# Side-chain swaps in a minibinder against an Hsp20/alpha crystallin family protein

The target was an Hsp20/alpha crystallin family protein from Histomonas meleagridis.

Target sequence: MLSCFNTQRRGFFRTKYCPLADVFKTNKGYEIQIEFPGVKKDDIIIDVEEKILNITAIKNYKQSDSAKPIHNEIKYGTVTRKFRLPSNIETEAIEASLADGVLTLSIPTKEKPKTEIKIL

Starting binder sequence: GILNIDGIEIDVEEEGGNLYMIFRTPKGEMPAIVDEDDEMLYDMTQFTDEDYERFERIMRRIVRIYRERRNQ

Predicted structure:
């Protein structure tokens, strides 16, 4: 049984253990797309604490009892991505969906207050 | 355009008051977005807390440069 953990390597070169992500600015805020191939929705935890967005997923190893591994390149275990969020987002309006191994987070920004000018 | 600050190459593009930045270091890249209200979103996965404090200081310098260009 192979088990691995995703750890950010802090060295001379970038590791490939982190899930890949794209970040977009949109008309309504931000969108983040994170690749989680083979990860089920129930194995992803998303939380925001003090403007830090944490995404944690567990990629479970599945092996038939009769299979003997000869060559393994797929990484399994806990993987994470972390982002600093701006203060102008609506945290309670963040939405997430998982389709085709891609997690998509929609992160709307707050509407600016309006000032009504009275005619005297 | 491309800036070099404190030995770090930063690719900066401005669109509609938003600044899109990529910090390119030997350890990897950190993408960041600064909106028109100077609020920041960036990836916190790969670097240390000390690195992010340094990157935020650099981002604020870049914002000041670009906002001064707009006012001229």
């Amino acid at each position: 049984m192979l088990s691995c953990f995703n750890t950010q390597r802090r060295g001379f070169f970038r590791t490939k253990y982190c899930p890949l992500a794209d970040v977009f600015k949109t008309n309504k805020g931000y969108e983040i797309q994170i690749e989680f191939p083979g990860v089920k929705k129930d194995d992803i935890i998303i939380d925001v604490e003090e403007k830090i967005l944490n995404i944690t997923a567990i990629k479970n190893y599945k092996q038939s009892d009769s299979a003997k591994p000869i060559h393994n390149e797929i990484k399994y275990g806990t993987v994470t991505r972390k982002f600093r969020l701006p203060s102008n987002i609506e945290t309670e309006a963040i939405e997430a969906s998982l389709a085709d191994g891609v997690l998509t987070l929609s992160i709307p920004t707050k509407e600016k207050p309006k000032t009504e000018i009275k005619i005297l | 355009g491309i800036l070099n600050i404190d030995g770090i190459e930063i690719d900066v593009e401005e669109e509609g008051g938003n600044l899109y930045m990529i910090f390119r270091t030997p350890k990897g890249e950190m993408p960041a977005i600064v909106d028109e209200d100077d609020e920041m979103l960036y990836d916190m996965t790969q670097f240390t807390d000390e690195d992010y404090e340094r990157f935020e200081r650099i981002m604020r310098r870049i914002v000041r440069i670009y906002r001064e260009r707009r006012n001229q």

All structures, and all effects of swaps on binding, were computed rather than measured.

(1) The first candidate introduced Thr45→Ser + Glu68→Arg into the starting binder, the initial working design. Binder Thr45 hydrogen-bonded to target Arg81 and the Lys82 backbone, while helical Glu68 had no lasting target contact. Predicted binding was essentially unchanged, and neither swap was kept. Ser45 reproduced the threonine's contacts, probably because it retained the hydroxyl, and Arg68 found no partner.

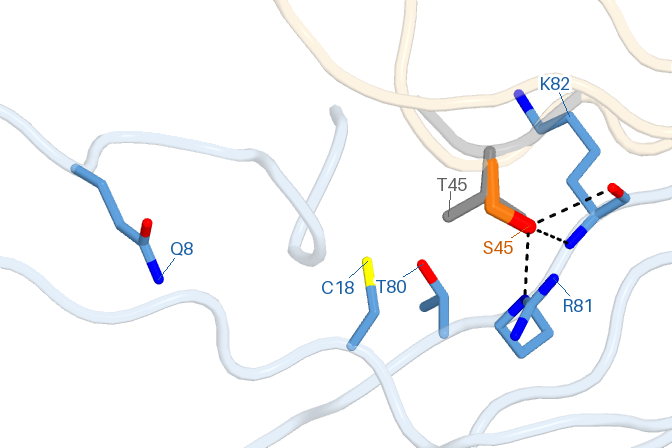
Binder swap Thr45→Ser, with the old side chain gray, the new one orange, and target residues including Arg81 and Lys82 blue. The close-ups each come from a single predicted structure, whose polar contacts are dashed; the text goes by what most predictions agree on, which may be fewer bonds.

(2) Met44→Pro + Phe47→Ile altered a binder loop. Met44 lay against target Ile52, Lys82, Phe83 and Arg84 and shared a backbone hydrogen bond with Lys82; binder Phe47 made no persistent contact. The candidate was predicted to bind more weakly. The binder shifted, and Pro44 touched only target Lys82 and Phe83, without the backbone bond. Proline's lack of an amide hydrogen was a likely cause, although its effect was not isolated.

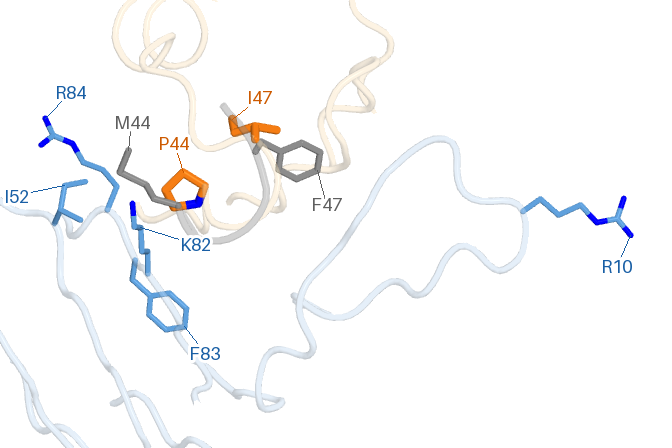
Binder swaps Met44→Pro + Phe47→Ile, with target Ile52, Lys82, Phe83 and Arg84.

(3) Met44→Phe + Gln46→Asn replaced the same methionine and a binder loop glutamine that had no regular partner. Predicted binding stayed about level, so the working design stood. Phe44 kept its backbone bond and packing with target Lys82 but lost its other contacts. Binder Asn46 reached target Ser3 and the Cys4 backbone, and binder Tyr52 engaged target Arg84. These gains may have offset the losses.

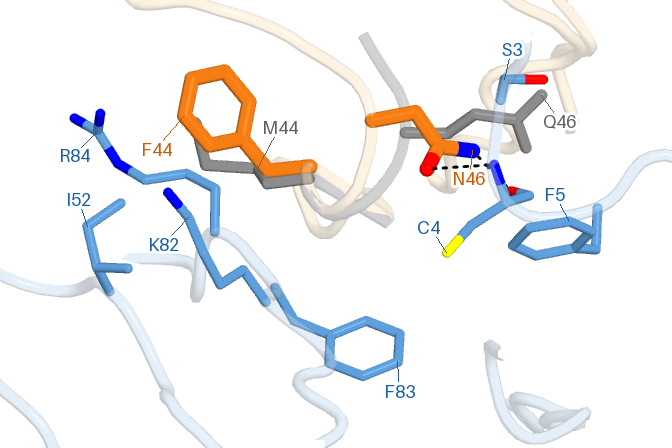
Binder swaps Met44→Phe + Gln46→Asn, with target Ser3, Cys4, Ile52 and Lys82.

(4) Met44→Phe + Thr45→Ser changed both binder residues that bonded to the backbone of target Lys82. Weaker predicted binding resulted, and the pair was dropped. Both new residues preserved their predecessors' contacts, which therefore did not explain the decline. Each swap had appeared in a neutral candidate, suggesting that its effect depended on the accompanying change.

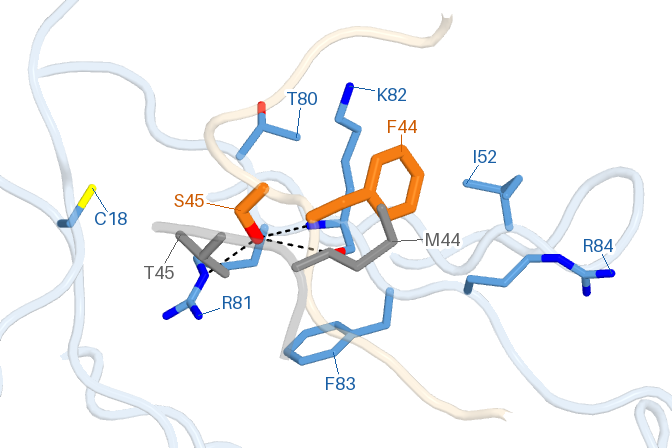
Binder swaps Met44→Phe + Thr45→Ser, with target Ile52, Arg81, Lys82 and Phe83.

(5) Lys27→Pro + Glu56→Ser replaced a binder loop lysine with no stable target contact and a helical glutamate that grazed target Arg84. There was no appreciable change in predicted binding, and the swaps were not retained. Neither new residue engaged the target, consistent with both positions being peripheral in this pose.

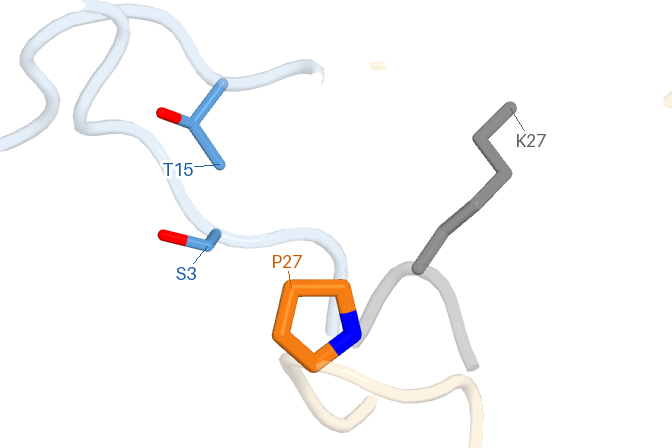
Binder swap Lys27→Pro, with the old binder overlaid on the new pose beside target Ser3 and Thr15.

(6) Asp43→Glu + Gln46→Asn lengthened one binder side chain and shortened another. Strand residue Asp43 formed a salt bridge with target Arg81 and rested on Phe83, while binder Gln46 was unengaged. Predicted binding was stronger, and this candidate became the working design. Glu43 kept the aspartate's contacts, and Asn46 hydrogen-bonded to target Asn6. In a shifted pose, binder Pro31 met target Phe5, and binder Thr45 left target Arg81 for Ser3. Added contact with the target's N-terminal segment may have helped, but neither swap could be credited alone.

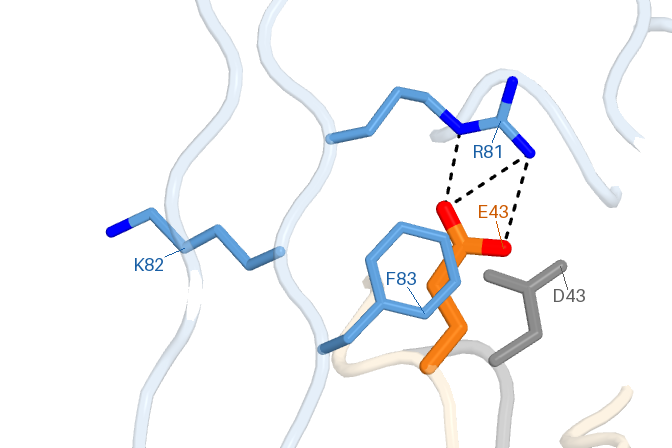
Binder swap Asp43→Glu, with target Arg81, Lys82 and Phe83.

(7) Glu29→Tyr + Asp35→Tyr replaced two acids on one binder strand. Glu29 contacted target Phe5 and Asn6 and formed a salt bridge with Arg9; binder Asp35 hydrogen-bonded to target Tyr30 and Asn88. Binding was predicted to be weaker than for the working design. Tyr29 lay against target Phe5 and Thr7, and binder Tyr35 against target Lys25 and Tyr30. This packing apparently failed to repay the lost polar bonds, which included the salt bridge from binder Asp37 to target Lys112.

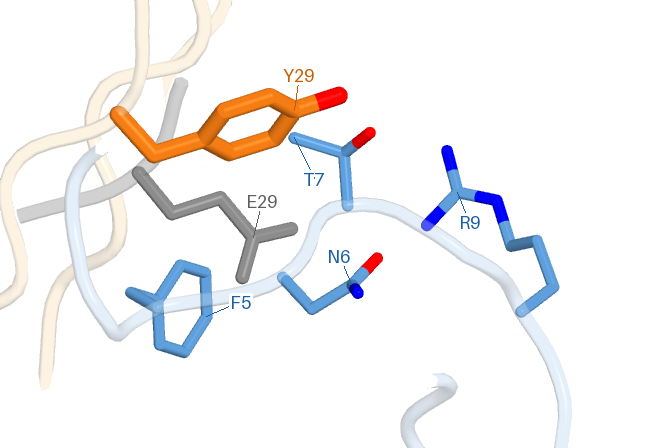
Binder swap Glu29→Tyr, with target Phe5, Asn6, Thr7 and Arg9.

(8) Glu43→Asp + Met44→Val shortened adjacent binder residues. Glu43 touched target Arg81 and Phe83, and binder Met44 now touched target Ile52, Lys82 and Arg84. The pair gave stronger predicted binding and entered the working design alongside Asn46. Asp43 held the salt bridge, while Val44 packed against target Ile52, Lys82 and Phe83 with its backbone bond intact. The pose moved, returning binder Thr45 to target Arg81 and separating binder Pro31 from target Phe5. Compact, β-branched valine favors an extended backbone and may have suited pairing with the target strand, though it was not tested alone.

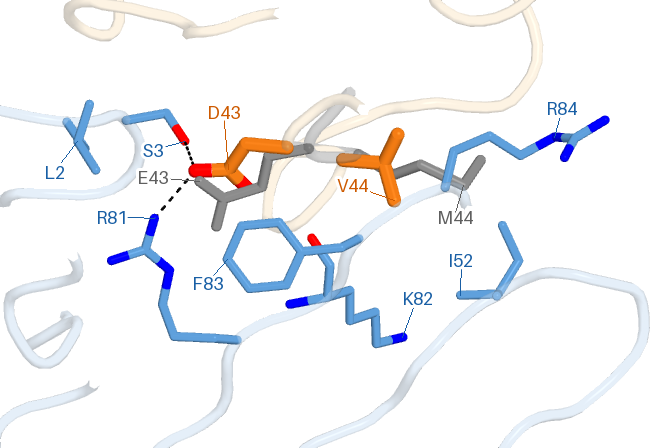
Binder swaps Glu43→Asp + Met44→Val, with target Ile52, Arg81, Lys82 and Phe83.

(9) Glu39→Ser + Leu41→Met modified the binder's pairing strand. Glu39 lay along target Pro86, Ser87 and Asn88 and bonded to the Ser87 backbone; binder Leu41 sat against target Tyr30, Leu85 and Pro86. Predicted binding became much weaker. Ser39 hydrogen-bonded to target Ser87 but no longer to its backbone, and binder Met41 gained target Val23 and Ile32 while losing Leu85. Serine's shorter reach or methionine's greater flexibility could have been responsible.

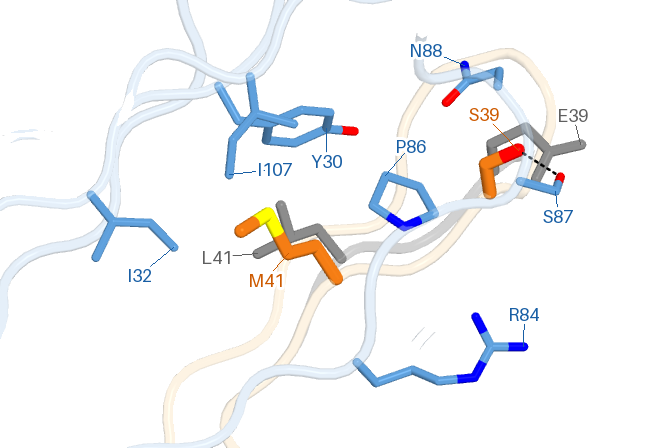
Binder swaps Glu39→Ser + Leu41→Met, with target Tyr30, Ile32, Pro86 and Ser87.

(10) Tyr42→Asp + Asp43→Tyr transposed two residues of that strand. Binder Tyr42 packed against target Arg84 and paired with its backbone, while binder Asp43 contacted target Arg81 and Phe83. The candidate had far weaker predicted binding. It could not be placed reliably on the target, so its contacts were unknown. Because neighboring strand side chains point in opposite directions, the exchange plausibly turned the acid away from target Arg81.

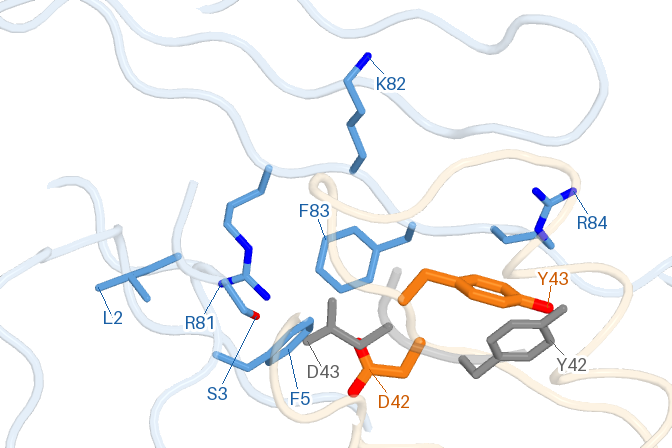
Binder swaps Tyr42→Asp + Asp43→Tyr, with target Arg81, Lys82, Phe83 and Arg84.

(11) Val44→Phe + Thr45→Ser replaced the binder valine touching target Ile52, Lys82 and Phe83, and the threonine bonded to target Arg81 and Lys82. Modelled binding was much weaker. The existing contacts survived and Phe44 added target Arg84, so no lost interaction accounted for the result. Both swaps removed β-branching, which may have helped hold this loop extended.

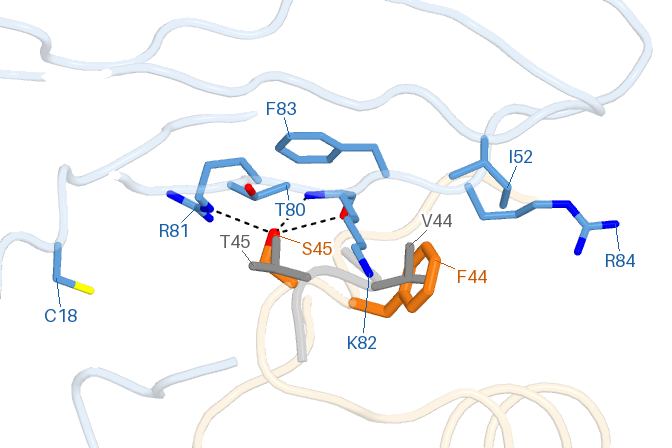
Binder swaps Val44→Phe + Thr45→Ser, with target Ile52, Arg81, Lys82 and Arg84.

(12) Glu29→Leu + Val44→Met restored the binder's methionine beside target Ile52 and removed an acid that now only brushed target Met1 and Leu2. This left predicted binding far weaker. Binder Leu29 had no consistent contact, whereas Met44 kept the valine's partners and also reached target Arg84. A preference for valine would fit, although losing the acid could also have mattered.

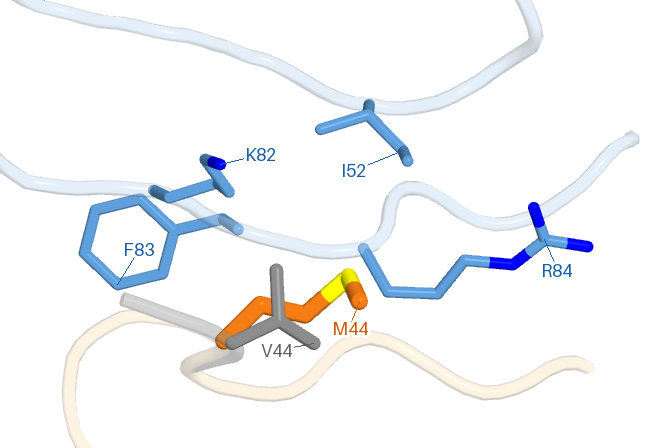
Binder swap Val44→Met, with target Ile52, Lys82, Phe83 and Arg84.

(13) Asn18→Gln + Glu56→Gln changed a binder strand residue resting on target Lys25 and the helical residue skimming target Arg84. Much weaker binding was predicted. Gln18 still met target Lys25, and binder Gln56 had no regular partner. The pose shifted, and packing was lost between binder Ile33 and target Lys25 and between binder Glu39 and target Ser87. The contacts did not clearly explain so large an effect from such conservative swaps.

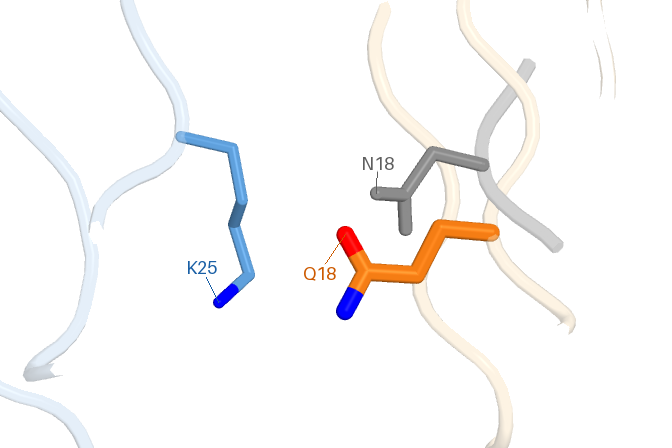
Binder swap Asn18→Gln, with target Lys25.

(14) Met40→Pro + Val44→Met replaced a binder strand residue in glancing contact with target Arg84, Leu85 and Pro86, together with the valine beside target Ile52. Predicted binding proved far weaker. Pro40 kept the same light contacts, and Met44 again added target Arg84. Proline may have strained the strand, but the similar result for candidate 12 also cast suspicion on the shared loss of valine.

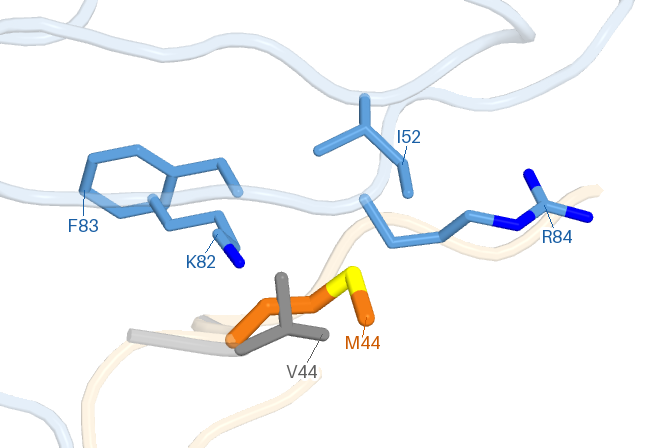
Binder swap Val44→Met, shown among target Ile52, Lys82, Phe83 and Arg84.

(15) Leu41→Phe + Thr45→Asp enlarged the binder residue seated on target Tyr30, Leu85 and Pro86 and put a charge on the one bonded to target Arg81 and Lys82. The computed result was much weaker binding. Phe41 additionally reached target Val23, Ile32 and Phe83. Binder Asp45 formed a salt bridge with target Arg81 but lost backbone-to-backbone pairing with Lys82, and binder Ile33 left target Lys25. Disturbed pairing or crowding by the ring may have outweighed the added contacts.

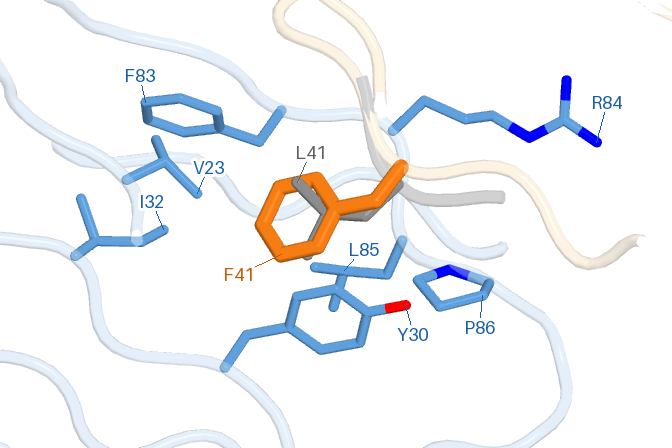
Binder swap Leu41→Phe, with target Val23, Tyr30, Ile32, Phe83, Leu85 and Pro86.

(16) Lys27→Gly + Glu39→Pro replaced the binder's unengaged loop lysine and the glutamate lying along target Pro86, Ser87 and Asn88. Relative to the working design, predicted binding was far weaker. Gly27 only grazed target Phe13 and Thr15, and binder Pro39 scarcely reached target Pro86. The binder moved, losing the links from its Asp35 and Asp37 to target Asn88 and Lys112, respectively. Losing the glutamate's hold probably contributed, even though binder Asp38 took over bonding to target Ser87.

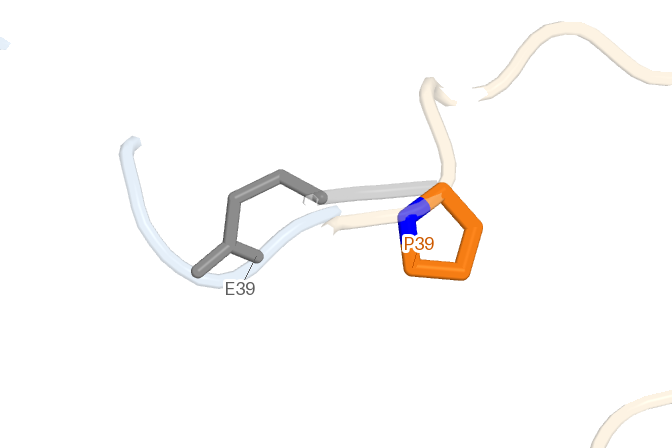
Binder swap Glu39→Pro, with the old binder overlaid on the new pose and no target residue near enough to draw.

(17) Glu29→Gln + Asp37→Tyr neutralized two binder acids. Glu29 lightly touched target Met1 and Leu2, and binder loop residue Asp37 formed a salt bridge with target Lys112. The swaps made predicted binding much weaker. Gln29 merely brushed target Leu2, and binder Tyr37 skimmed target Asn88. Binder Glu36 also lost its bridge to target Lys112, suggesting that this acidic loop supplied useful charge pairing.

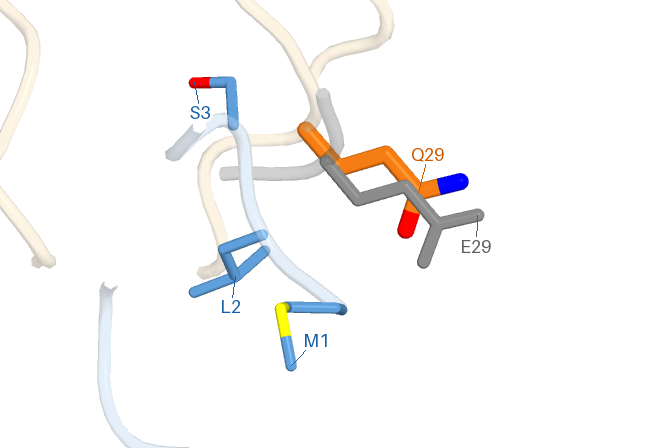
Binder swap Glu29→Gln, with target Met1, Leu2 and Ser3.

The best design overall was candidate 8, which differed from the start by Met44→Val + Gln46→Asn, position 43 having reverted to aspartate. Its predicted binding was far stronger than that of the starting binder, and its interface was modelled with confidence.

Final binder sequence: GILNIDGIEIDVEEEGGNLYMIFRTPKGEMPAIVDEDDEMLYDVTNFTDEDYERFERIMRRIVRIYRERRNQ

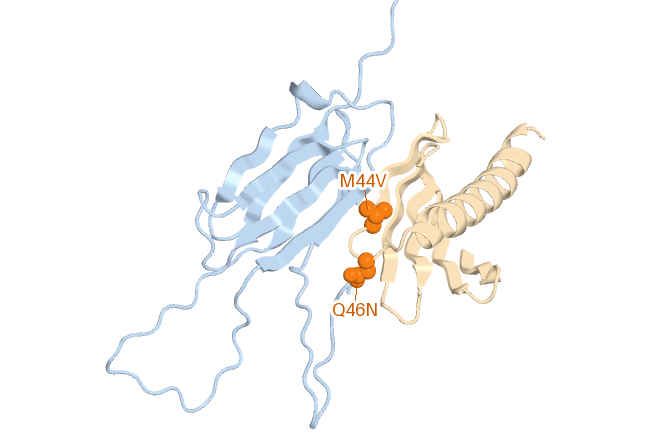
The final complex, with the target pale blue, the binder pale orange, and side chains differing from the start as orange spheres.

The predictions favored a binder whose residues 42, 44 and 45 paired with the target backbone at Arg84 and Lys82. Along this stretch they favored binder Tyr42 against target Arg84, an acid at binder position 43 for target Arg81, compact valine at 44 against target Ile52 and Phe83, and hydroxyl-bearing threonine at 45. Binder Asn46 was carried forward but had no steady final contact, leaving its role uncertain.

Nearby, the preferred design placed binder Leu41 on target Tyr30, Leu85 and Pro86, and binder Asn18, Tyr20 and Ile33 around target Lys25. Binder Asp35 and Glu39 bonded to target Asn88 and Ser87, respectively, and binder Glu36 and Asp37 paired with target Lys112.

The predictions disfavored candidates with proline at binder positions 39, 40 or 44, tyrosine in place of interface acids, methionine or phenylalanine at 41, or larger replacements for Val44. Because swaps came in pairs, these preferences remained inferences, and extra contacts alone did not ensure stronger predicted binding.